# Antibody Fv variants against carboxymuconolactone decarboxylase

Target, a bacterial carboxymuconolactone decarboxylase (residues unprefixed): MTDTRNSDPGRDARGLEAARQLYRQRLDEIAPALAQMTDDVLFGGLWERPQLSKRDRSLITCTALVALGATEQMATHFPRALENGVTREELVEMITHMAYYSGWPSAVSAAMRAWEILARE

Starting Fv (H: heavy, L: light, each numbered sequentially): VH: QVQLVQSGAEVKKPGASVKVSCKAFGYKRKGSKDHWVRQAPGQGLEWVGWILFGIGYTRYAQKFQGRVTMTRDTSISTAYMELSRLRSDDTAVYYCARVVSGYYRPPGIYWGQGTMVTVSS VL: DIQMTQSPSSVSASVGDRVTIACQASQSIVSNLNWYQQRPGKAPQLLIYKASNLESGVPSRFSGSGSGTDFTLTINSLQPEDFATYYCQQDFDDTWTFGGGTKLEIK

A model of the two together, with the target as the first chain:
Amino acid sequence: MTDTRNSDPGRDARGLEAARQLYRQRLDEIAPALAQMTDDVLFGGLWERPQLSKRDRSLITCTALVALGATEQMATHFPRALENGVTREELVEMITHMAYYSGWPSAVSAAMRAWEILARE
Amino acid sequence: QVQLVQSGAEVKKPGASVKVSCKAFGYKRKGSKDHWVRQAPGQGLEWVGWILFGIGYTRYAQKFQGRVTMTRDTSISTAYMELSRLRSDDTAVYYCARVVSGYYRPPGIYWGQGTMVTVSS
Amino acid sequence: DIQMTQSPSSVSASVGDRVTIACQASQSIVSNLNWYQQRPGKAPQLLIYKASNLESGVPSRFSGSGSGTDFTLTINSLQPEDFATYYCQQDFDDTWTFGGGTKLEIK
């Protein structure tokens, strides 16, 4: 049995980390107030409120991104949903569900984005 | 650069209460989750609970429910843990640990130096 | 409650050795596992977050792997400064649970 997982333990994390750092640098430059509120109000505040679990918050956020066609932010939030306990099957089912509520093109775009993001695992 | 400075060592009799403070330096953002962890002499780490510094929500480990109260004073960047009805097996070093999260960055965890609490008759 | 079982409780090793430490969760925590190093008299220091990501400043001889319920910390080519106690810790359910610790001693 080959252990290919050991050859790339920082696989998605290193590439994702570099992209996150670049996004953060650019956001800090162009919109520092938005960057600060994102850290302090959104993730340090809202996401930590106990009324909804991190799993539920992720599913809701991903649903909103599908409806908005915000495919750039899916690269962050789809993996985060998995970390928070949403399964791949649930994520794909949510996309399917949203074809009926937010439009077929939006859902198909999200599905193509999910293929790109989740196949890299 | 974040530094957490805790209050000094305490010696208490059984049945008393103790209040340990944890003051943060070098961090201006309000979005943090401040954990408390204790360690009895020669023993492992034991989670006591957390307080969400910005909004004051708390979660306590079941073992401490009813005996622990966590509070904070945002004006002086200080979190507090009060443990009541002390008994000899509460003798431990008590640590604060501040978790800071963001959208485009990995979480940061900062530890205080620890406060020794000794409960003896 | 999520329970964390850590093994072994202690290990003796020599400088240059490879050491592995195991941690098992009582239910799936996906990859929500952290590893800490604690020197005597000091606060714990984060080594690995989200099962496999090295904290800034941690030497590359440390690595973490696993997901679901089974996790491993590996230290390659032990150095004198690595003799310490190591803890795993889950943060999946908005609480923290630590493993019992592994004391790494010089042989």
């Amino acid at each position: 049995m080959t252990d290919t997982r050991n050859s790339d333990p920082g696989r998605d994390a290193r590439g994702l980390e570099a992209a996150r750092q670049l996004y953060r640098q650019r956001l800090d430059e162009i919109a520092p107030a938005l960057a600060q509120m994102t850290d302090d109000v959104l993730f340090g505040g809202l996401w930590e409120r106990p009324q909804l679990s991190k799993r539920d918050r992720s599913l809701i956020t991903c649903t909103a991104l599908v409806a908005l066609g915000a495919t750039e932010q899916m690269a962050t939030h789809f993996p985060r949903a998995l970390e928070n306990g949403v399964t791949r099957e649930e994520l794909v089912e949510m996309i399917t569900h949203m074809a009926y509520y937010s439009g077929w093109p939006s859902a198909v775009s999200a599905a193509m984005r999910a293929w790109e993001i989740l196949a890299r695992e | 650069q974040v530094q957490l400075v805790q209050s000094g060592a305490e010696v208490k009799k059984p049945g008393a209460s103790v209040k340990v403070s944890c003051k943060a330096f070098g961090y201006k953002r309000k979005g943090s989750k401040d954990h408390w962890v204790r360690q009895a002499p020669g023993q492992g780490l034991e989670w006591v609970g957390w307080i969400l510094f910005g909004i004051g929500y708390t979660r306590y480990a079941q073992k401490f429910q009813g005996r622990v109260t966590m509070t904070r004073d945002t004006s002086i960047s200080t979190a507090y843990m009060e443990l009541s009805r002390l008994r000899s097996d509460d003798t431990a070093v008590y640590y604060c640990a501040r978790v800071v999260s963001g959208y485009y960055r990995p979480p940061g965890i900062y530890w205080g130096q620890g406060t020794m609490v000794t409960v003896s008759s | 409650d999520i329970q964390m079982t850590q093994s072994p409780s202690s290990v003796s090793a020599s400088v240059g050795d490879r050491v592995t430490i195991a941690c098992q969760a009582s239910q799936s925590i996906v990859s929500n596992l952290n590893w800490y190093q604690q020197r005597p008299g000091k606060a714990p220091q984060l080594l690995i977050y989200k099962a496999s990501n090295l904290e800034s400043g941690v030497p590359s001889r440390f690595s973490g792997s696993g997901s679901g319920t089974d996790f491993t910390l590996t230290i390659n080519s032990l150095q004198p400064e690595d003799f310490a106690t190591y803890y795993c810790q889950q943060d999946f359910d908005d609480t923290w649970t630590f493993g019992g610790g592994t004391k790494l001693e010089i042989k």

All structures and effects on binding here are a prediction model's estimates, presumably reasonable but not measured.

## H:Y27H/H:Y57F/L:V30N

H:Tyr57 lies against target Arg49 and Pro50 and hydrogen-bonds to Arg49 and Gln51. L:Val30 grazes Leu82, Glu83 and Gly85, while H:Tyr27 has no stable contact. With all three replaced, predicted affinity is much lower than at the start, and no reliable pose emerges. Losing the H:Tyr57 hydroxyl may contribute, but the edits cannot be separated.

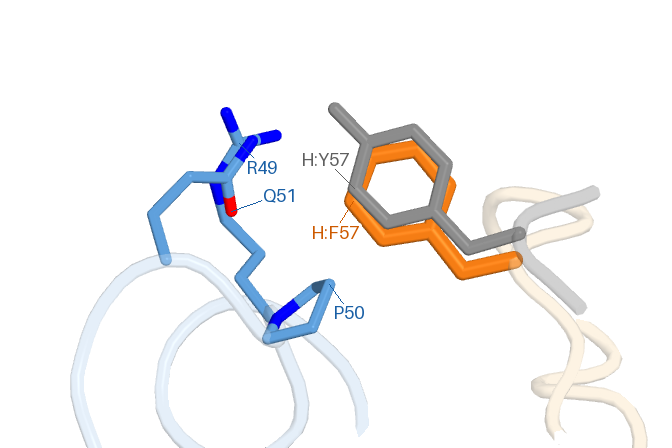
H:Y57F beside Arg49, Pro50 and Gln51, with the old side chain gray, the new one orange and target residues blue. The close-ups each come from a single predicted structure, whose polar contacts are dashed; the discussion ignores those that don't recur across predictions.

## H:Y104F/H:R105S

In CDR-H3, H:Tyr104 rests on Arg20, Tyr23, Arg24 and Leu27, and H:Arg105 salt-bridges to Asp39 near the like-charged Arg24. The prediction is essentially unchanged, so the start remains the current lead. H:Phe104 covers Arg24, Leu27, Ala35 and Thr38, and both new residues hydrogen-bond to Asp39, perhaps offsetting the lost salt bridge.

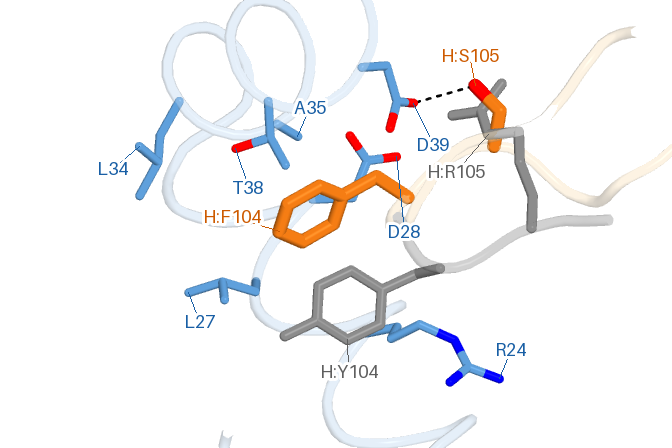
H:Y104F/H:R105S with Arg24, Leu27, Ala35, Thr38 and Asp39.

## H:Y57Q/H:S101H

This candidate replaces H:Tyr57, on the Arg49–Gln51 loop, and H:Ser101, which brushes Asp39. It comes out about level in the prediction and is not kept. H:Gln57 retains only Pro50, which H:Trp50 now also touches. H:His101 meets Phe43 and hydrogen-bonds to Glu48, so gains and losses may cancel.

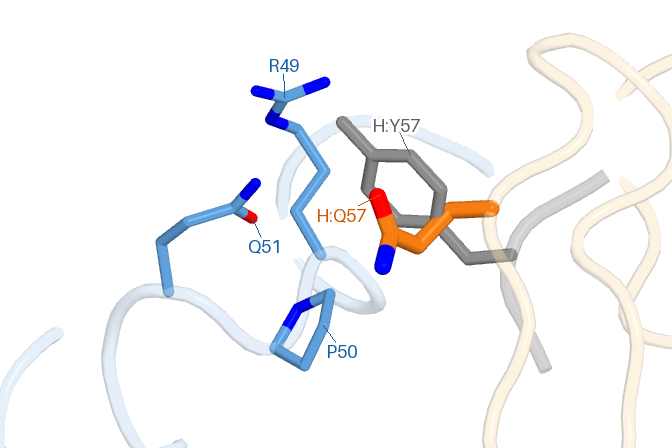
H:Y57Q beside Arg49, Pro50 and Gln51.

## H:G54R/H:S101P

H:Gly54 in CDR-H2 has no consistent partner, and H:Ser101 only skims Asp39. The predicted effect of replacing both is positive, and this candidate becomes the current lead. The new contacts are light: H:Arg54 with Asp40 and Val41, H:Pro101 with Asp39, Phe43 and Gly44. H:Arg105 gains a salt bridge to Asp28. Arginine may suit the acidic surroundings and proline may stiffen CDR-H3, but neither is tested alone here.

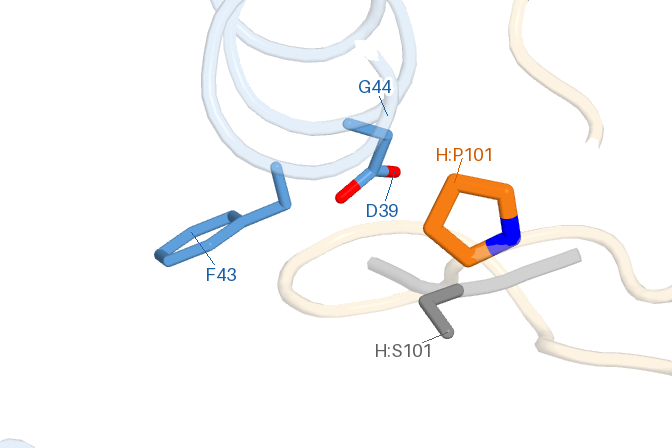
H:S101P near Asp39, Phe43 and Gly44.

## L:N32Y/L:F92Y

L:Asn32 hydrogen-bonds to the Glu83 backbone, and L:Phe92 sits on Asn84 and Gly85. Two tyrosines here are expected to hurt badly. The Fv can no longer be placed with confidence, possibly because this close approach to the target backbone leaves little room for larger groups.

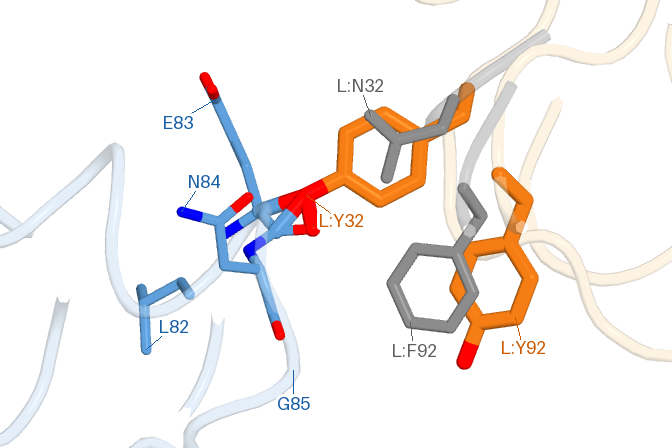
L:N32Y/L:F92Y along Leu82 to Gly85.

## H:K33R

H:Lys33 in CDR-H1 forms a salt bridge with Glu48, close to the target's Lys54. With arginine, predicted affinity is lower. The bridge and the nearby like charge both persist, while H:Arg29 loses its bridge to Asp40. Charge alone seems insufficient, and the broader guanidinium group may fit less well.

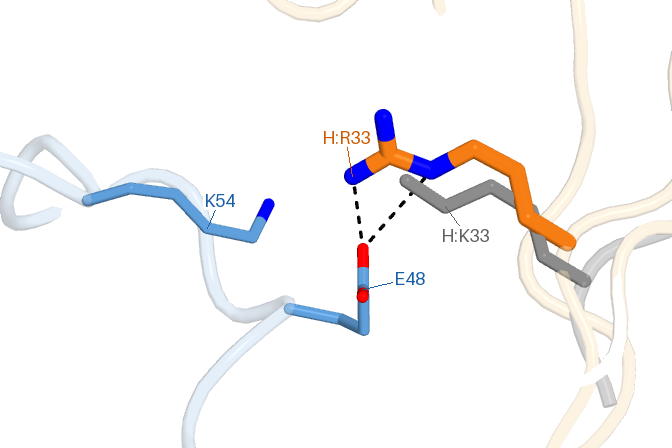
H:K33R with Glu48 and Lys54.

## L:V30H

L:Val30 makes glancing contact with Leu82, Glu83 and Gly85. The histidine candidate comes out behind in the prediction. Its ring settles on Gly85, which L:Phe92 stops covering, although H:Pro101 gains packing against Gly44. Histidine may be displacing a more useful contact.

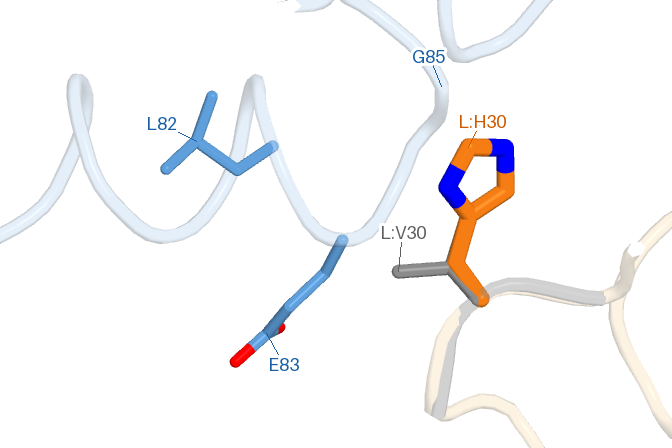
L:V30H near Leu82, Glu83 and Gly85.

## H:G102Y/H:Y103W/H:R105Y

H:Gly102 grazes Asp39, H:Tyr103 lies against Phe43 and hydrogen-bonds to Thr76, and H:Arg105 pairs with Asp28. Putting large aromatics at all three has a negative predicted effect. The pose moves: H:Tyr102 meets Asp39 and H:Trp103 takes over Arg24, Leu27 and Thr38 from H:Tyr104, while H:Tyr105 hardly engages. Crowding and the lost salt bridge are both plausible causes.

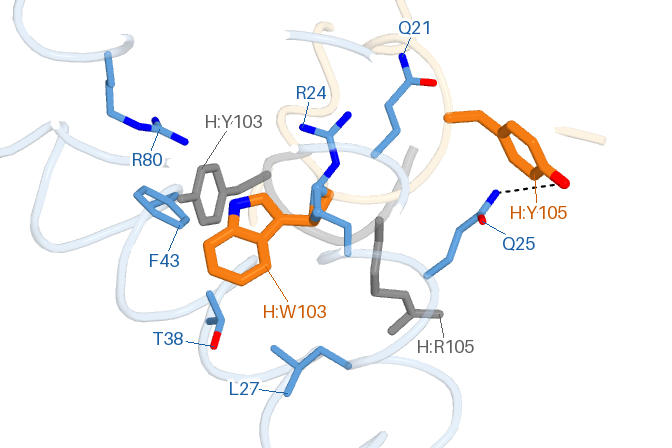
H:Y103W/H:R105Y among Gln21, Arg24, Leu27, Thr38 and Phe43.

## H:S32V/H:G102S/H:Y104F

H:Ser32 has no lasting contact, H:Gly102 skims Asp39, and H:Tyr104 covers Arg24, Leu27 and Thr38. Predicted affinity is higher with these edits, and all three enter the current lead. H:Val32 brushes Gly44, H:Ser102 hydrogen-bonds to Asp39, and H:Phe104 rests on Tyr23, Arg24 and Leu27. Asp40 trades its salt bridge with H:Arg29 for one with H:Arg54 and bonds to the backbones of H:Lys30 and H:Gly31. CDR-H1 may sit better, though no single edit can be credited.

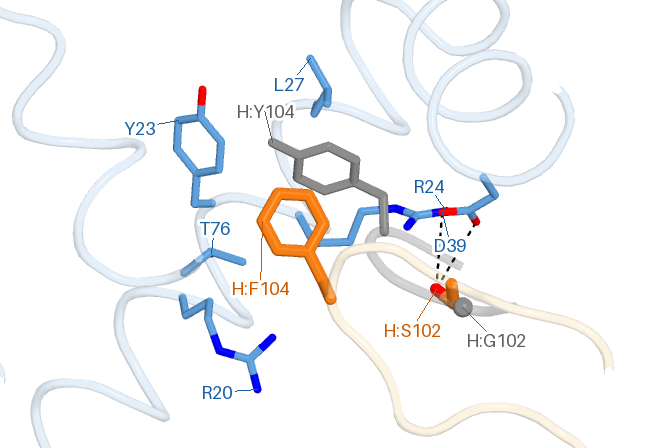
H:G102S/H:Y104F with Tyr23, Arg24, Leu27 and Asp39, the old binder overlaid on the new pose.

## H:S102G

Restoring glycine removes the H:Ser102 hydrogen bond to Asp39. Predicted affinity hardly moves, and the current lead keeps serine. Asp40 swaps its new partners back for H:Arg29, while H:Tyr103 gains contacts with Arg24 and Thr76. The two arrangements appear comparable, suggesting that the preceding gain does not depend on serine.

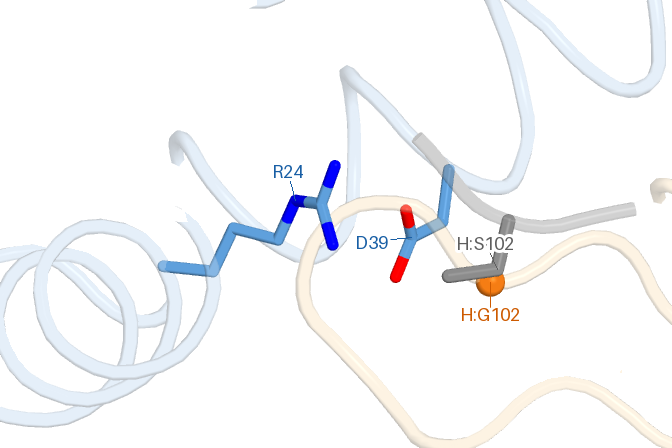
H:S102G with Arg24 and Asp39.

## H:G31N/L:F92N

The H:Gly31 backbone bonds to Asp40, and L:Phe92 covers Asn84 and Gly85. With asparagine at both, the candidate falls far behind in the prediction and has no dependable pose. A side chain at H:31 could obstruct the approach to Asp40, and L:92 loses its flat packing surface; either might be responsible.

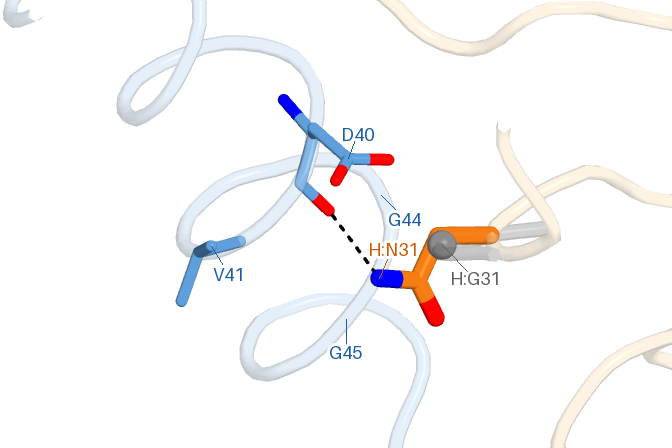
H:G31N near Asp40, Val41, Gly44 and Gly45.

## H:R54I

In the current lead, H:Arg54 salt-bridges to Asp40. Isoleucine is expected to hurt. It only grazes Asp40, Gly44 and Gly45, and although H:Arg29 pairs with Asp40 again, the H:Lys30 backbone bond and H:Pro101 packing against Gly44 disappear. This single edit suggests that a long, positive side chain suits the position.

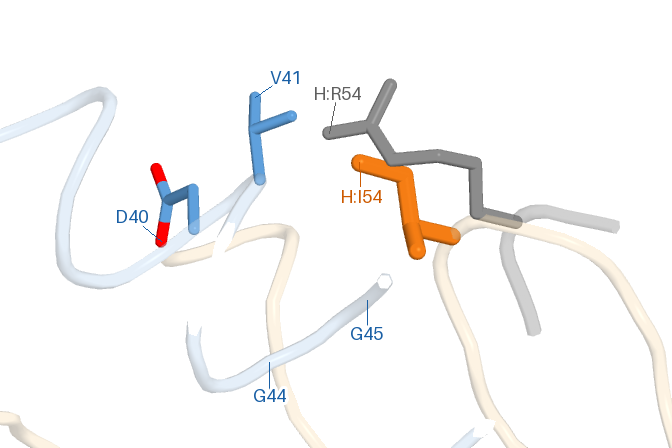
H:R54I near Asp40, Val41, Gly44 and Gly45.

## H:K30R/H:Y103L/L:F92L

H:Lys30 bonds to Asp40 through its backbone, H:Tyr103 nestles among Thr38, Phe43, Thr76 and His77, and L:Phe92 lies on Asn84 and Gly85. The predicted effect of the three edits is strongly negative. H:Arg30 keeps the backbone bond, but H:Leu103 retains only Phe43 and L:Leu92 scarcely reaches the target. Lost aromatic packing is the likeliest reason.

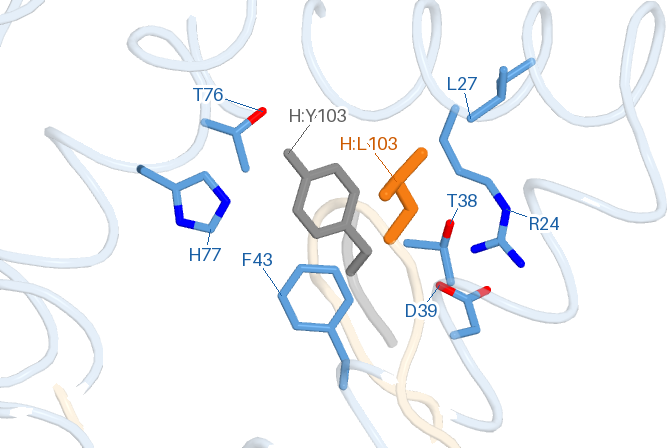
H:Y103L among Thr38, Asp39, Phe43, Thr76 and His77.

## H:Y57W/L:F92N

H:Tyr57 contacts Arg49 and Pro50, and L:Phe92 contacts Asn84 and Gly85. Replacing both leaves predicted affinity far lower, with no trustworthy pose to inspect. Every candidate that changes L:Phe92 has fared very poorly, which points to that ring, although other edits always accompany the change.

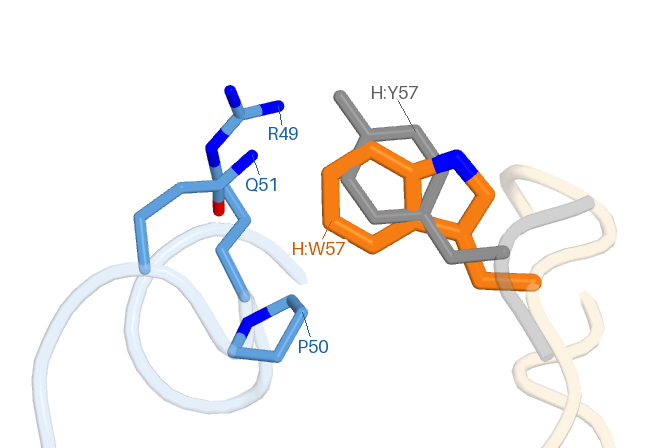
H:Y57W beside Arg49, Pro50 and Gln51.

## H:I55D

H:Ile55 in CDR-H2 sits just within reach of Arg49. Aspartate comes out far ahead in the prediction and joins the current lead. It salt-bridges to Arg49, and packing grows around it: H:Trp50 on Pro50, H:Leu52 on Arg49 and H:Tyr57 on Gln51. Complementary charge probably draws CDR-H2 onto this loop, outweighing some packing lost by H:Pro101 and H:Tyr103.

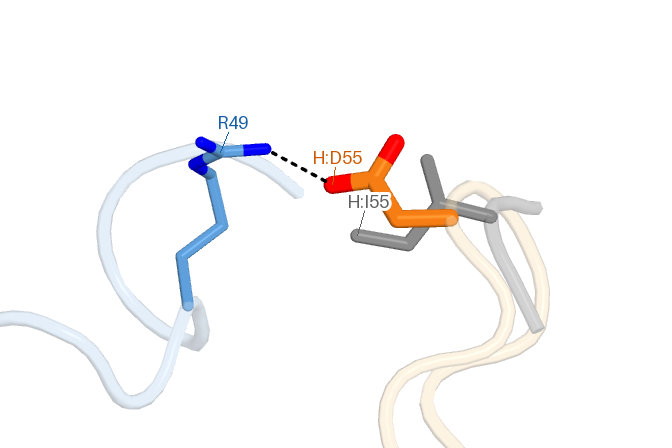
H:I55D beside Arg49.

## H:K33Y

H:Lys33 still lies against Glu48 and pairs with its charge. Tyrosine is expected to hurt severely, and the pose becomes uncertain. A bulky neutral ring cannot form the salt bridge, which likely explains the drop.

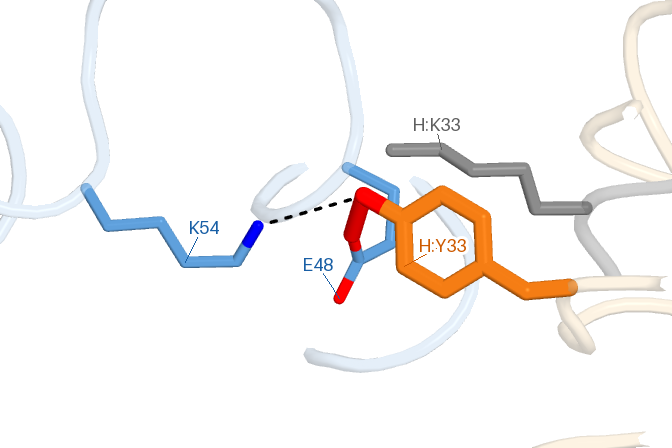
H:K33Y with Glu48 and Lys54.

## H:S32V/H:G54R/H:I55D/H:S101P/H:G102S/H:Y104F

The best design overall carries these edits, with a confidently modelled interface and much higher predicted affinity than the start.

Its sequence: VH: QVQLVQSGAEVKKPGASVKVSCKAFGYKRKGVKDHWVRQAPGQGLEWVGWILFRDGYTRYAQKFQGRVTMTRDTSISTAYMELSRLRSDDTAVYYCARVVPSYFRPPGIYWGQGTMVTVSS VL: DIQMTQSPSSVSASVGDRVTIACQASQSIVSNLNWYQQRPGKAPQLLIYKASNLESGVPSRFSGSGSGTDFTLTINSLQPEDFATYYCQQDFDDTWTFGGGTKLEIK

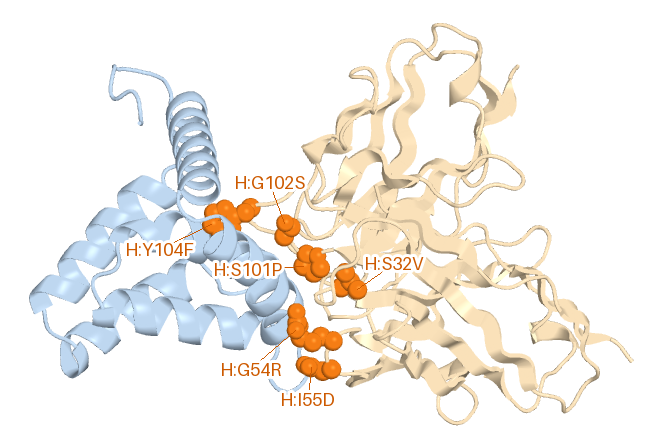
The whole complex, target pale blue and binder pale orange, with side chains that differ from the start as orange spheres.

## What the predictions favor

The predictions favor matching the target's local charges: aspartate at H:55 for Arg49, arginine at H:54 for Asp40, and lysine at H:33 for Glu48. Single edits support each.

Evidence for the aromatics comes from combined edits and is less certain. It favors H:Tyr103 against Phe43 and Thr76, and L:Phe92 on Asn84 and Gly85. H:Tyr57 covers the Arg49 loop, and either phenylalanine or tyrosine at H:104 covers Arg24 and Leu27. H:102 accepts glycine or serine.

The changes to avoid are arginine or tyrosine at H:33, isoleucine at H:54 or H:55, histidine at L:30, several bulkier rings at once in CDR-H3 and, probably, replacing L:Phe92.